# Designing an antibody Fv against a DUF3343 domain

The site on this DUF3343 domain-containing protein from Bacteroidales poses a problem of mixed chemistry. Hydrophobic and aromatic side chains lie among charged ones, so an antibody must cover the nonpolar surface while leaving each charge either a partner or access to water. All structures and outcomes here come from computation, and none has been measured.

Target sequence: MRLTMSREDKLLILFESIHKVMLAERLIVKIYKPYQIIPVPKQYSSECGMCIEIISSDKDEIVAELQRNEINFNIVKRGL

Starting Fv: VH: QVQLQQSGAELVKPGASVKLSCKASGYTLTYQLIYWVKQRPGQGLEWIGEIFVIFGDANFNEKFKSKATLTVDKSSSTAYMQLSSLTSEDSAVYYCTRRTRPHYWGQGTLVTVSA VL: DIQMTQSPASLSVSVGETVTITCRASENITKRLAWYQQKQGKSPQLLVYAVSKRADGVPSRFSGSGSGTQYSLKINSLQSEDFGSYYCQHNNIDPVTFGGGTKLEIK

Here is the predicted structure of the unmutated complex.
């Protein structure tokens, strides 16, 4: 049995600053992808306390857009 | 059900300022990018700017940079737009909108500038 | 600024007809295009985004297409609730801009 859970379908994008989160948000909106800004979960370390949650199927398009705009990021699984 | 509830119609004199509000109900604005749009009869739709609600920072269409000020009160889930130095060109319906999915538009606020 | 040229400006049609509205951008907008419907006295509502994706609840008689600088919205078999104004909007570079609109009127 394969369960599809909303958190298992989600990725978190971590950024070095709030400024980068805001730039990334604008880019994601411009390519019409759903997202949510949430606090970074306790198991992850971040200089910025906020991150962007995306659906995993959008990863490649979002990553390409961030890279095109020279935005540094890390991607982690949201987990449970 | 999520709604963006905008403040009521305004009748104001030239040279004055007006502050319009956009309040989320059934959902919070805390994690949203909120856009403001102007609609004049015969002029279509114009993007004014956007506010990053969680950060309180705004980005503007250069055309409106000296006309509009965007703010947010996170505790009341309310975004605001102040229009300054009003002229007849500012008479319009003003909308707030959330442009990520799901998409919501406020019902609009009519501003009439009349001597 | 990217100019969005929308045509026709108005159109008088009957229920059951098929309509195509076009939108031309002054430069490539890389498929960052949305269509909005605005009924008389109401706010605009998202109809189609990313060129061809229908917003939730939008009937399949609405379809969008295009690439580069040329985009269109097609409405098959118009219904009485489809009359109103339609706007295209690019989301490529700031400022985002809208087309001048197309008013659909009942014949």
């Amino acid at each position: 049995m394969r369960l599809t859970m909303s958190r298992e379908d989600k990725l978190l994008i971590l950024f070095e600053s709030i400024h980068k989160v805001m730039l990334a948000e604008r880019l994601i909106v411009k390519i019409y992808k759903p997202y949510q800004i949430i606090p970074v979960p306790k198991q992850y370390s971040s200089e910025c306390g906020m991150c962007i949650e995306i659906i995993s199927s959008d990863k490649d398009e979002i990553v390409a857009e961030l890279q095109r705009n020279e935005i540094n990021f890390n991607i982690v699984k949201r987990g449970l | 059900q999520v709604q963006l509830q905008q403040s009521g119609a305004e009748l104001v004199k030239p040279g004055a300022s007006v502050k319009l509000s956009c309040k989320a109900s059934g959902y919070t604005l805390t994690y949203q990018l909120i856009y403001w749009v102007k609609q004049r009869p015969g002029q279509g739709l114009e993007w004014i700017g956007e506010i990053f609600v969680i950060f309180g920072d705004a980005n503007f269409n250069e055309k409106f940079k000296s006309k509009a000020t965007l703010t947010v009160d996170k505790s009341s889930s309310t975004a605001y737009m102040q229009l300054s130095s009003l002229t007849s060109e500012d008479s319009a319906v003003y909308y707030c909108t959330r442009r990520t999915r799901p998409h919501y538009w406020g019902q609009g606020t009519l501003v009439t500038v009349s001597a | 600024d990217i100019q969005m040229t929308q045509s026709p400006a108005s159109l008088s049609v009957s229920v059951g007809e098929t309509v195509t509205i076009t939108c031309r951008a002054s430069e490539n907008i890389t498929k960052r295009l949305a269509w909005y419907q605005q009924k008389q006295g109401k706010s605009p509502q998202l109809l189609v985004y990313a060129v061809s994706k229908r917003a939730d609840g939008v009937p399949s008689r609405f379809s969008g297409s295009g690439s580069g600088t040329q985009y269109s919205l097609k409405i098959n078999s118009l219904q009485s609730e489809d009359f109103g104004s339609y706007y295209c909007q690019h989301n490529n570079i700031d400022p985002v801009t809208f087309g001048g609109g197309t008013k659909l009127e009942i014949k």

Heavy-chain residues carry the prefix H:, light-chain residues L:, and target residues no prefix. Numbering runs sequentially along each chain and follows no antibody scheme. Each round is compared with the working design, the best so far, which is initially the starting Fv.

## 1. H:F52L

H:F52L, in CDR-H2, is strongly disfavored by the calculation. The phenylalanine rests against M22 and R26 on a target helix, whereas the leucine variant cannot be placed reliably. The smaller side chain may give up packing that the Fv needs in this sequence background. The substitution is dropped.

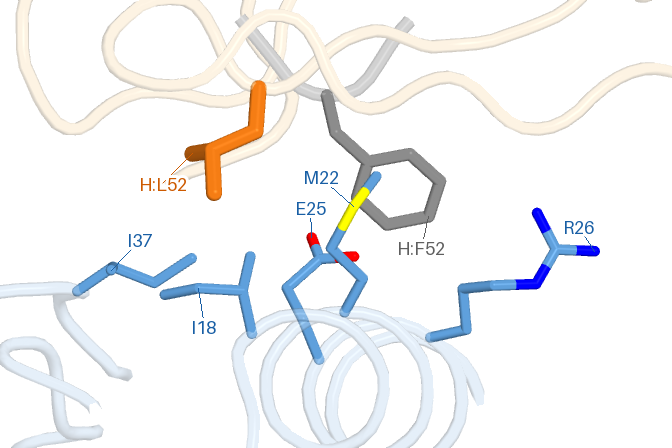
H:F52L near I18, M22, E25, R26 and I37, with the old side chain in gray, the new one in orange and target residues in blue. Only one of the repeated predictions is pictured each time, with dashes for its possible hydrogen bonds; the text goes by what most predictions agree on, which may be fewer bonds.

## 2. L:N91R

L:N91R, in CDR-L3, scores far below the working design. The asparagine lies against K30 and Y32, and no dependable binding geometry emerges with arginine. A positive charge next to K30 is a plausible cause.

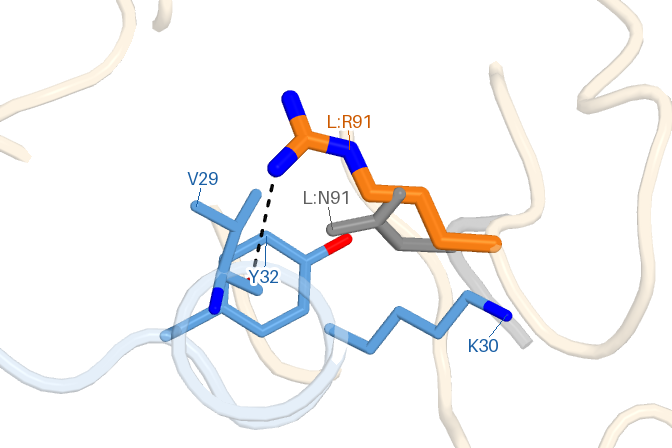
L:N91R with target residues V29, K30 and Y32.

## 3. L:R32E and L:L33D

Predicted affinity decreases sharply with the CDR-L1 pair L:R32E and L:L33D. L:R32 forms a salt bridge with E65, despite sitting near the like-charged R68, while L:L33 has no consistent target contact. The variant's placement is uncertain. Glutamate could repel E65, and aspartate could unsettle the loop by replacing a hydrophobic residue, but the effects cannot be separated.

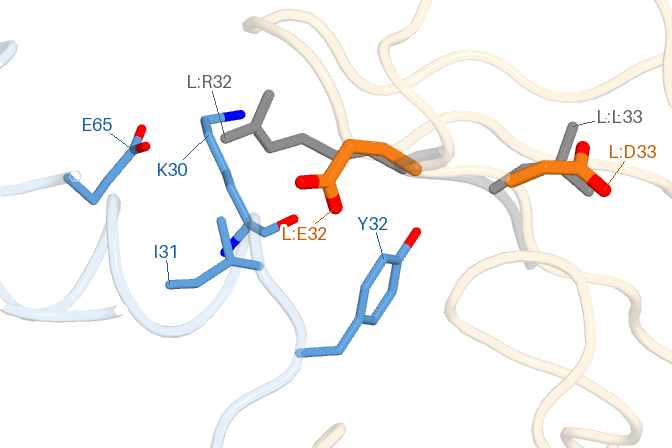
L:R32E and L:L33D overlaid on the earlier design's pose, with K30, I31, Y32 and E65.

## 4. L:D94Q

L:D94Q is predicted to destabilize the complex severely. This CDR-L3 aspartate makes salt bridges with R26 and K30, and with glutamine the binding mode is unresolved. An amide can hydrogen-bond but cannot offset those positive charges, which suggests that the negative charge matters here.

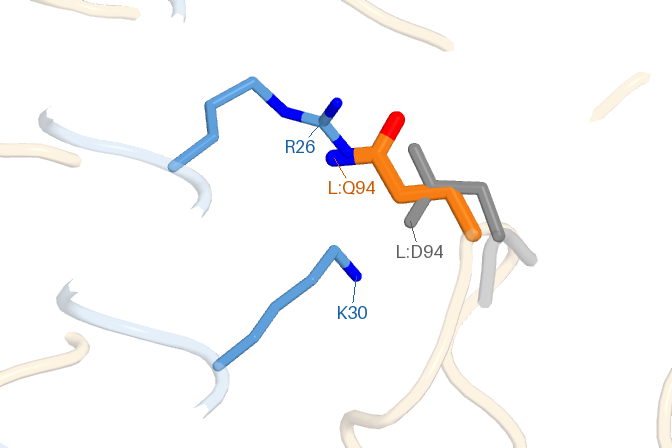
L:D94Q laid onto the earlier design's pose, beside R26 and K30.

## 5. H:E50A

The calculation heavily disfavors H:E50A in CDR-H2. The glutamate both lies against R26 and forms an ion pair with it. Alanine has neither the reach nor the charge, which probably explains why the variant finds no convincing position on the target.

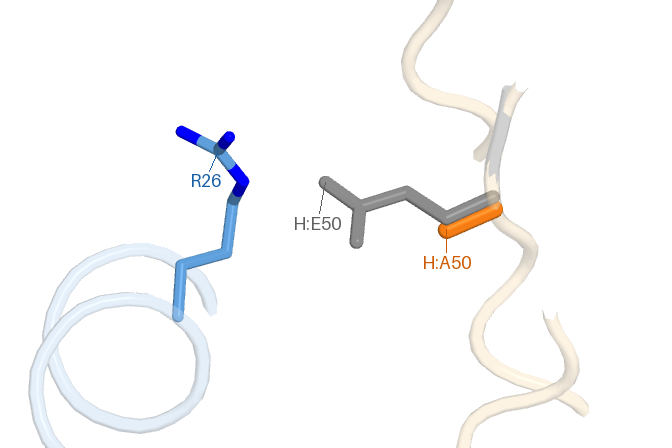
H:E50A superimposed on the earlier design's pose, with R26.

## 6. L:N91D and L:D94G

Together, L:N91D and L:D94G score below the working design, which is still the starting Fv. Originally L:N91 touches K30 and Y32, and L:D94 pairs with R26 and K30, but the new contacts cannot be assigned with confidence. The penalty is milder than for L:D94Q, so the relocated carboxylate may partly compensate, or glycine may simply be better tolerated than glutamine.

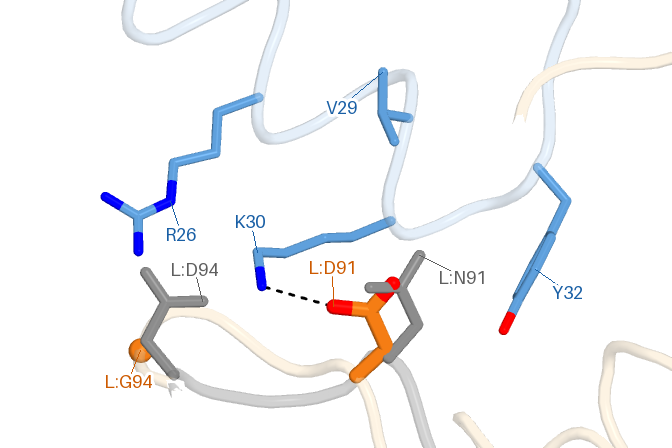
L:N91D and L:D94G with R26, V29, K30 and Y32.

## 7. H:Y31N

Predicted affinity increases with H:Y31N in CDR-H1. The tyrosine leans on I37 and M50 in the target's strands. Asparagine instead contacts Q36 and hydrogen-bonds to the backbone of I37, while H:F55 gains contact with I37. A short amide appears to suit the available strand backbone, with the phenylalanine perhaps replacing some lost hydrophobic cover. H:Y31N enters the working design.

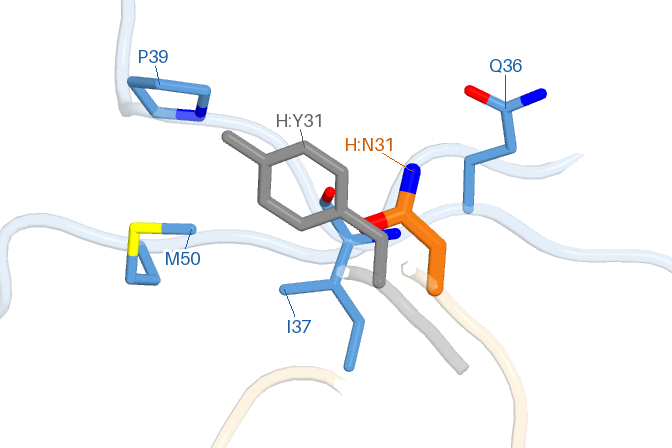
H:Y31N among Q36, I37, P39 and M50.

## 8. H:F52L

H:F52L, now made alongside H:N31, is predicted to stabilize the complex. Leucine keeps the contacts that phenylalanine has in this background, with M22, E25 and R26. H:D57 gains a salt bridge and a backbone hydrogen bond to R26, and L:A50 meets Y32. Meanwhile H:L33 and H:E50 lose their packing against R26, and H:R99 loses its hydrogen bond to Y32.

Only H:Y31N distinguishes this round from round 1, so the substitution's effect depends on its context. The asparagine may seat the heavy chain in a way that accommodates leucine. H:F52L is carried forward.

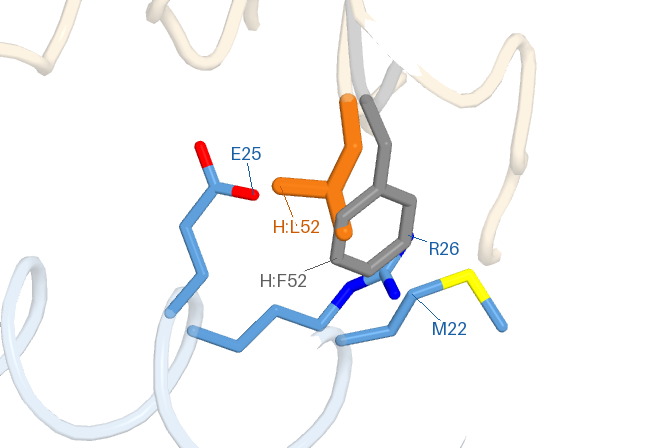
H:F52L beside M22, E25 and R26.

## 9. L:N91D

L:N91D leaves predicted affinity essentially unchanged. Aspartate retains the backbone hydrogen bond to K30 but loses asparagine's packing against that lysine and its hydrogen bond to Y32. General attraction to K30 might balance those losses, although no salt bridge appears. The working design keeps L:N91.

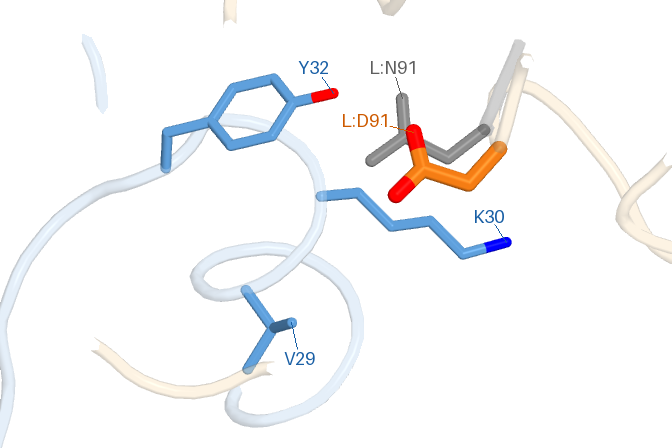
L:N91D with V29, K30 and Y32.

## 10. H:E50M and H:A58K

The CDR-H2 pair H:E50M and H:A58K scores far below the working design. Beforehand, H:E50 forms a salt bridge with R26 and H:A58 only grazes it. Afterward, the complex is poorly defined. Removing a negative charge and adding a positive one near this arginine could both be costly, and the first would agree with round 5.

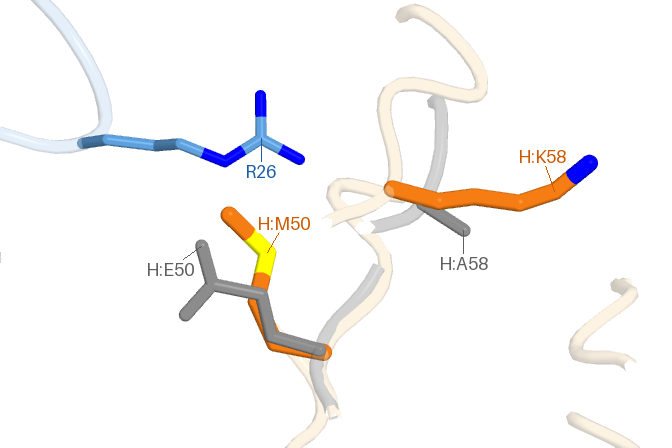
H:E50M and H:A58K overlaid on the earlier design's pose, near R26.

## 11. H:A58L

H:A58L is disfavored by the calculation. Leucine, like alanine, makes only marginal contact with R26. Elsewhere, H:L33 gains packing with R26, H:Y35 with V29 and H:R99 with Y32, while L:A50 loses touch with Y32. These contacts do not explain the result, and alanine stays.

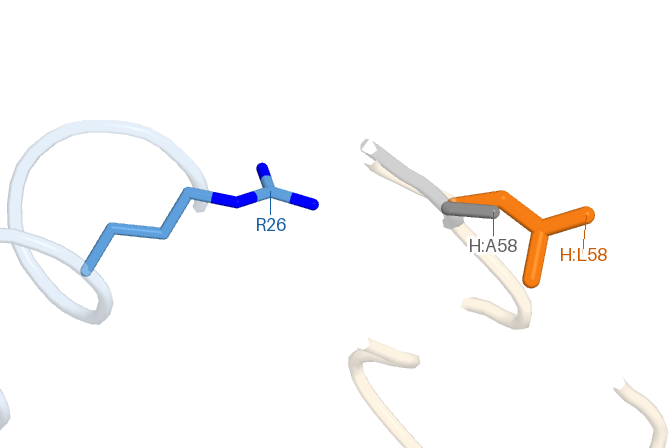
H:A58L next to R26.

## 12. H:D57L and L:N91I

Combining H:D57L with L:N91I greatly decreases predicted affinity. H:D57 touches M22 and holds R26 through a salt bridge and a backbone hydrogen bond, while L:N91 hydrogen-bonds to K30 and Y32. The variant yields no trustworthy arrangement. Aliphatic side chains may fit these partly polar surroundings badly, but neither substitution can be blamed individually.

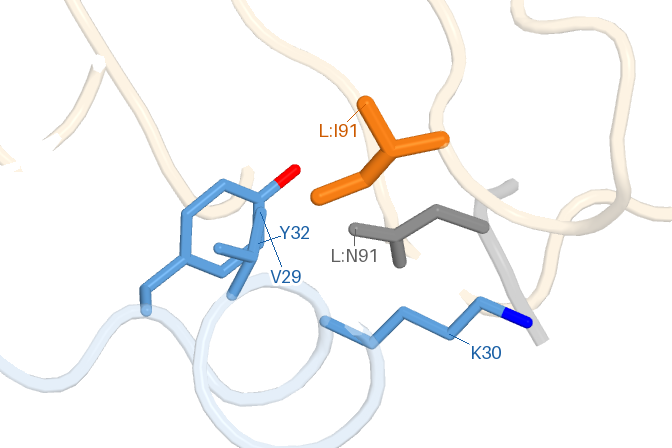
L:N91I near V29, K30 and Y32.

## 13. H:D57N and L:N91Y

The calculation favors H:D57N together with L:N91Y. H:N57 keeps the M22 contact but gives up the salt bridge and backbone hydrogen bond to R26. L:Y91 exchanges asparagine's hydrogen bonds for packing across K30, I31 and Y32. H:L33, H:E50 and H:N59 close in on R26, while contacts of H:T100 with Y35 and L:A50 with Y32 disappear.

The broad ring may cover the end of the helix well, and new packing around R26 may offset the lost ion pair. Their separate contributions are unknown, and both substitutions join the working design.

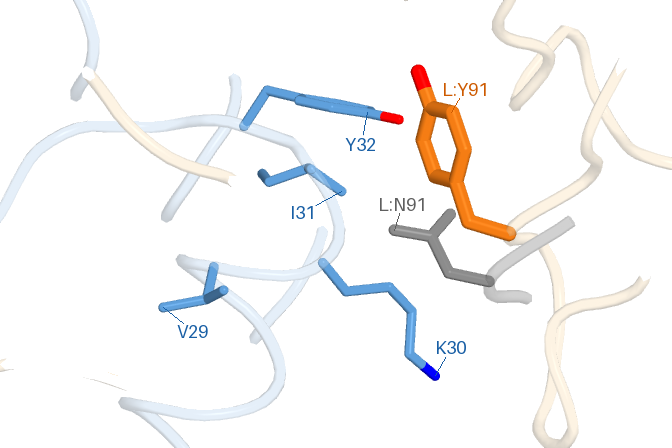
L:N91Y with V29, K30, I31 and Y32.

## 14. H:I54R and L:N92S

H:I54R in CDR-H2, paired with L:N92S in CDR-L3, is predicted to destabilize the complex. Arginine preserves isoleucine's contact with I37 and adds a salt bridge to E25. Serine keeps the backbone hydrogen bond to R68 but loses the side-chain one, and H:E50 gains contact with K30.

H:N31 also leaves Q36 and I37, moving its packing and hydrogen bond to Y35. That shift may cost more than the new salt bridge supplies. Neither substitution is kept.

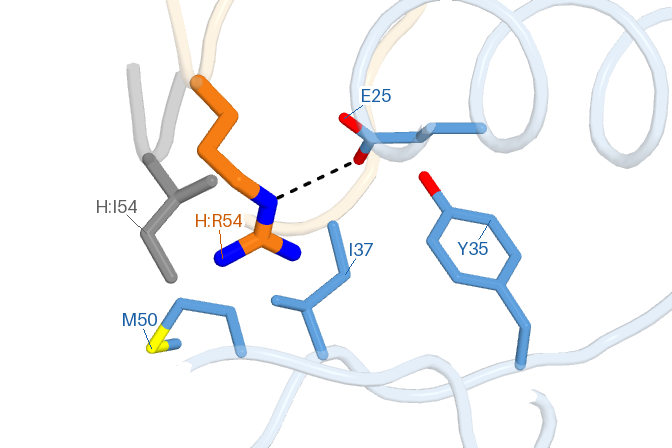
H:I54R among E25, Y35, I37 and M50.

## 15. H:F55W

With H:F55W in CDR-H2, predicted affinity decreases. Phenylalanine covers the hydrophobic patch of I18, V21, M22 and I37. Tryptophan loses V21 and gains a hydrogen bond to E25.

Other contacts rearrange as well. H:N31 reaches Y35, H:H103 reaches Y32 and H:E50 pairs with K30, but H:L33 leaves R26, H:T100 leaves K33 and H:R99 loses its hydrogen bond to the V29 backbone. The bulkier ring may disturb the overall fit, and it is not adopted.

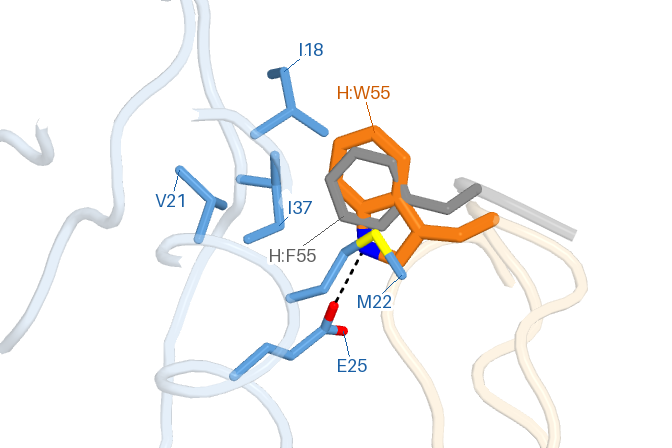
H:F55W with I18, V21, M22, E25 and I37.

## 16. H:N31D and L:R32T

H:N31D with L:R32T is strongly disfavored by the calculation. In the working design, H:N31 contacts Q36 and I37 and bonds to the I37 backbone, while L:R32 pairs with E65 and lies against R68. The variant's contacts are too uncertain to describe. Aspartate lacks the amide's hydrogen-bond donor and threonine cannot form the salt bridge, so either or both could be responsible.

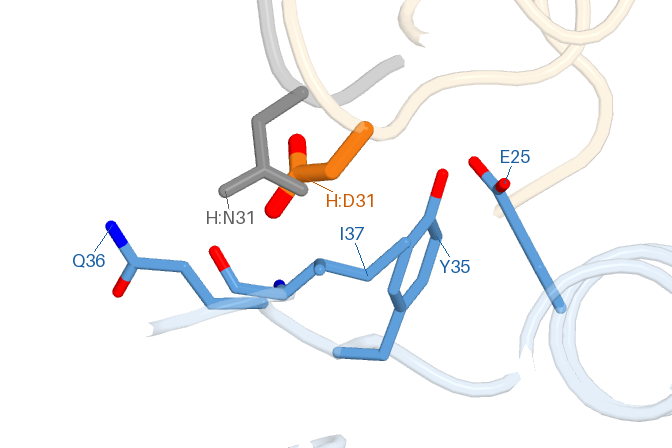
H:N31D laid onto the earlier design's pose, with E25, Y35, Q36 and I37.

## 17. L:N92S

On its own, L:N92S scores about level with the working design. Serine reproduces asparagine's backbone and side-chain hydrogen bonding to R68, so either small polar residue seems adequate. This points to H:I54R, alone or in combination, as the likely liability in round 14. L:N92 is retained.

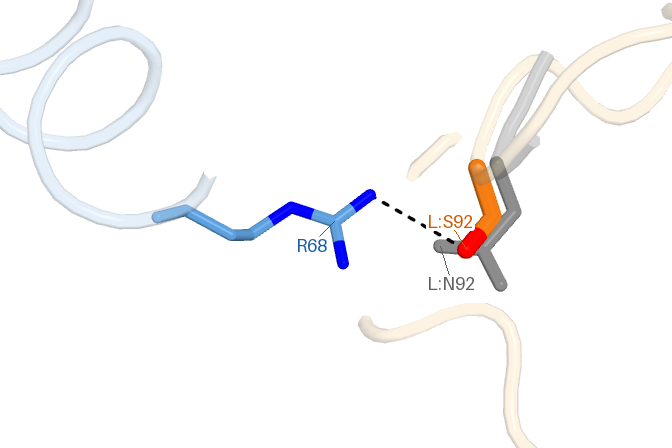
L:N92S beside R68.

## The final design

The best design is that of round 13, which carries H:Y31N, H:F52L, H:D57N and L:N91Y. It scores far above the starting Fv, and its interface is predicted with confidence.

Final Fv: VH: QVQLQQSGAELVKPGASVKLSCKASGYTLTNQLIYWVKQRPGQGLEWIGEILVIFGNANFNEKFKSKATLTVDKSSSTAYMQLSSLTSEDSAVYYCTRRTRPHYWGQGTLVTVSA VL: DIQMTQSPASLSVSVGETVTITCRASENITKRLAWYQQKQGKSPQLLVYAVSKRADGVPSRFSGSGSGTQYSLKINSLQSEDFGSYYCQHYNIDPVTFGGGTKLEIK

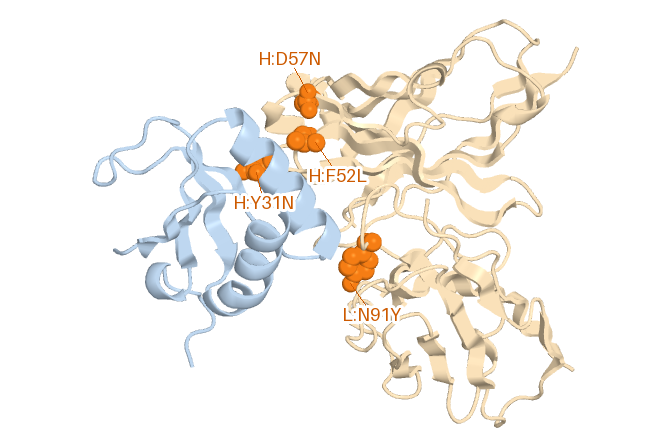
The whole final complex, with the target in pale blue, the binder in pale orange and side chains that differ from the start as orange spheres.

## What this target wants from a binder

The predictions favor acidic side chains facing the basic part of the helix, with H:E50 at R26 and L:D94 at R26 and K30. For the neighboring hydrophobic surface they favor phenylalanine at H:55, accompanied by H:I54. A neutral amide at H:31 engages the I37 backbone, and leucine at H:52 is favored only with that asparagine in place.

Y32 sits between the two chains in the model. L:A34, L:L46, L:Y49, L:Y91 and H:T100 surround it, and H:R99, L:Y36 and L:Q89 supply hydrogen bonds. Of these positions only L:91 is varied, and tyrosine there is favored jointly with H:N57. L:R32 offers a positive charge to E65, though it is never tested alone, and a small polar residue at L:92 serves R68.

The predictions argue against neutralizing H:E50 or L:D94, placing arginine at L:91 or probably H:54, and adding bulk at H:55 or H:58. An extra salt bridge or hydrogen bond need not raise predicted affinity when existing contacts are lost along the way.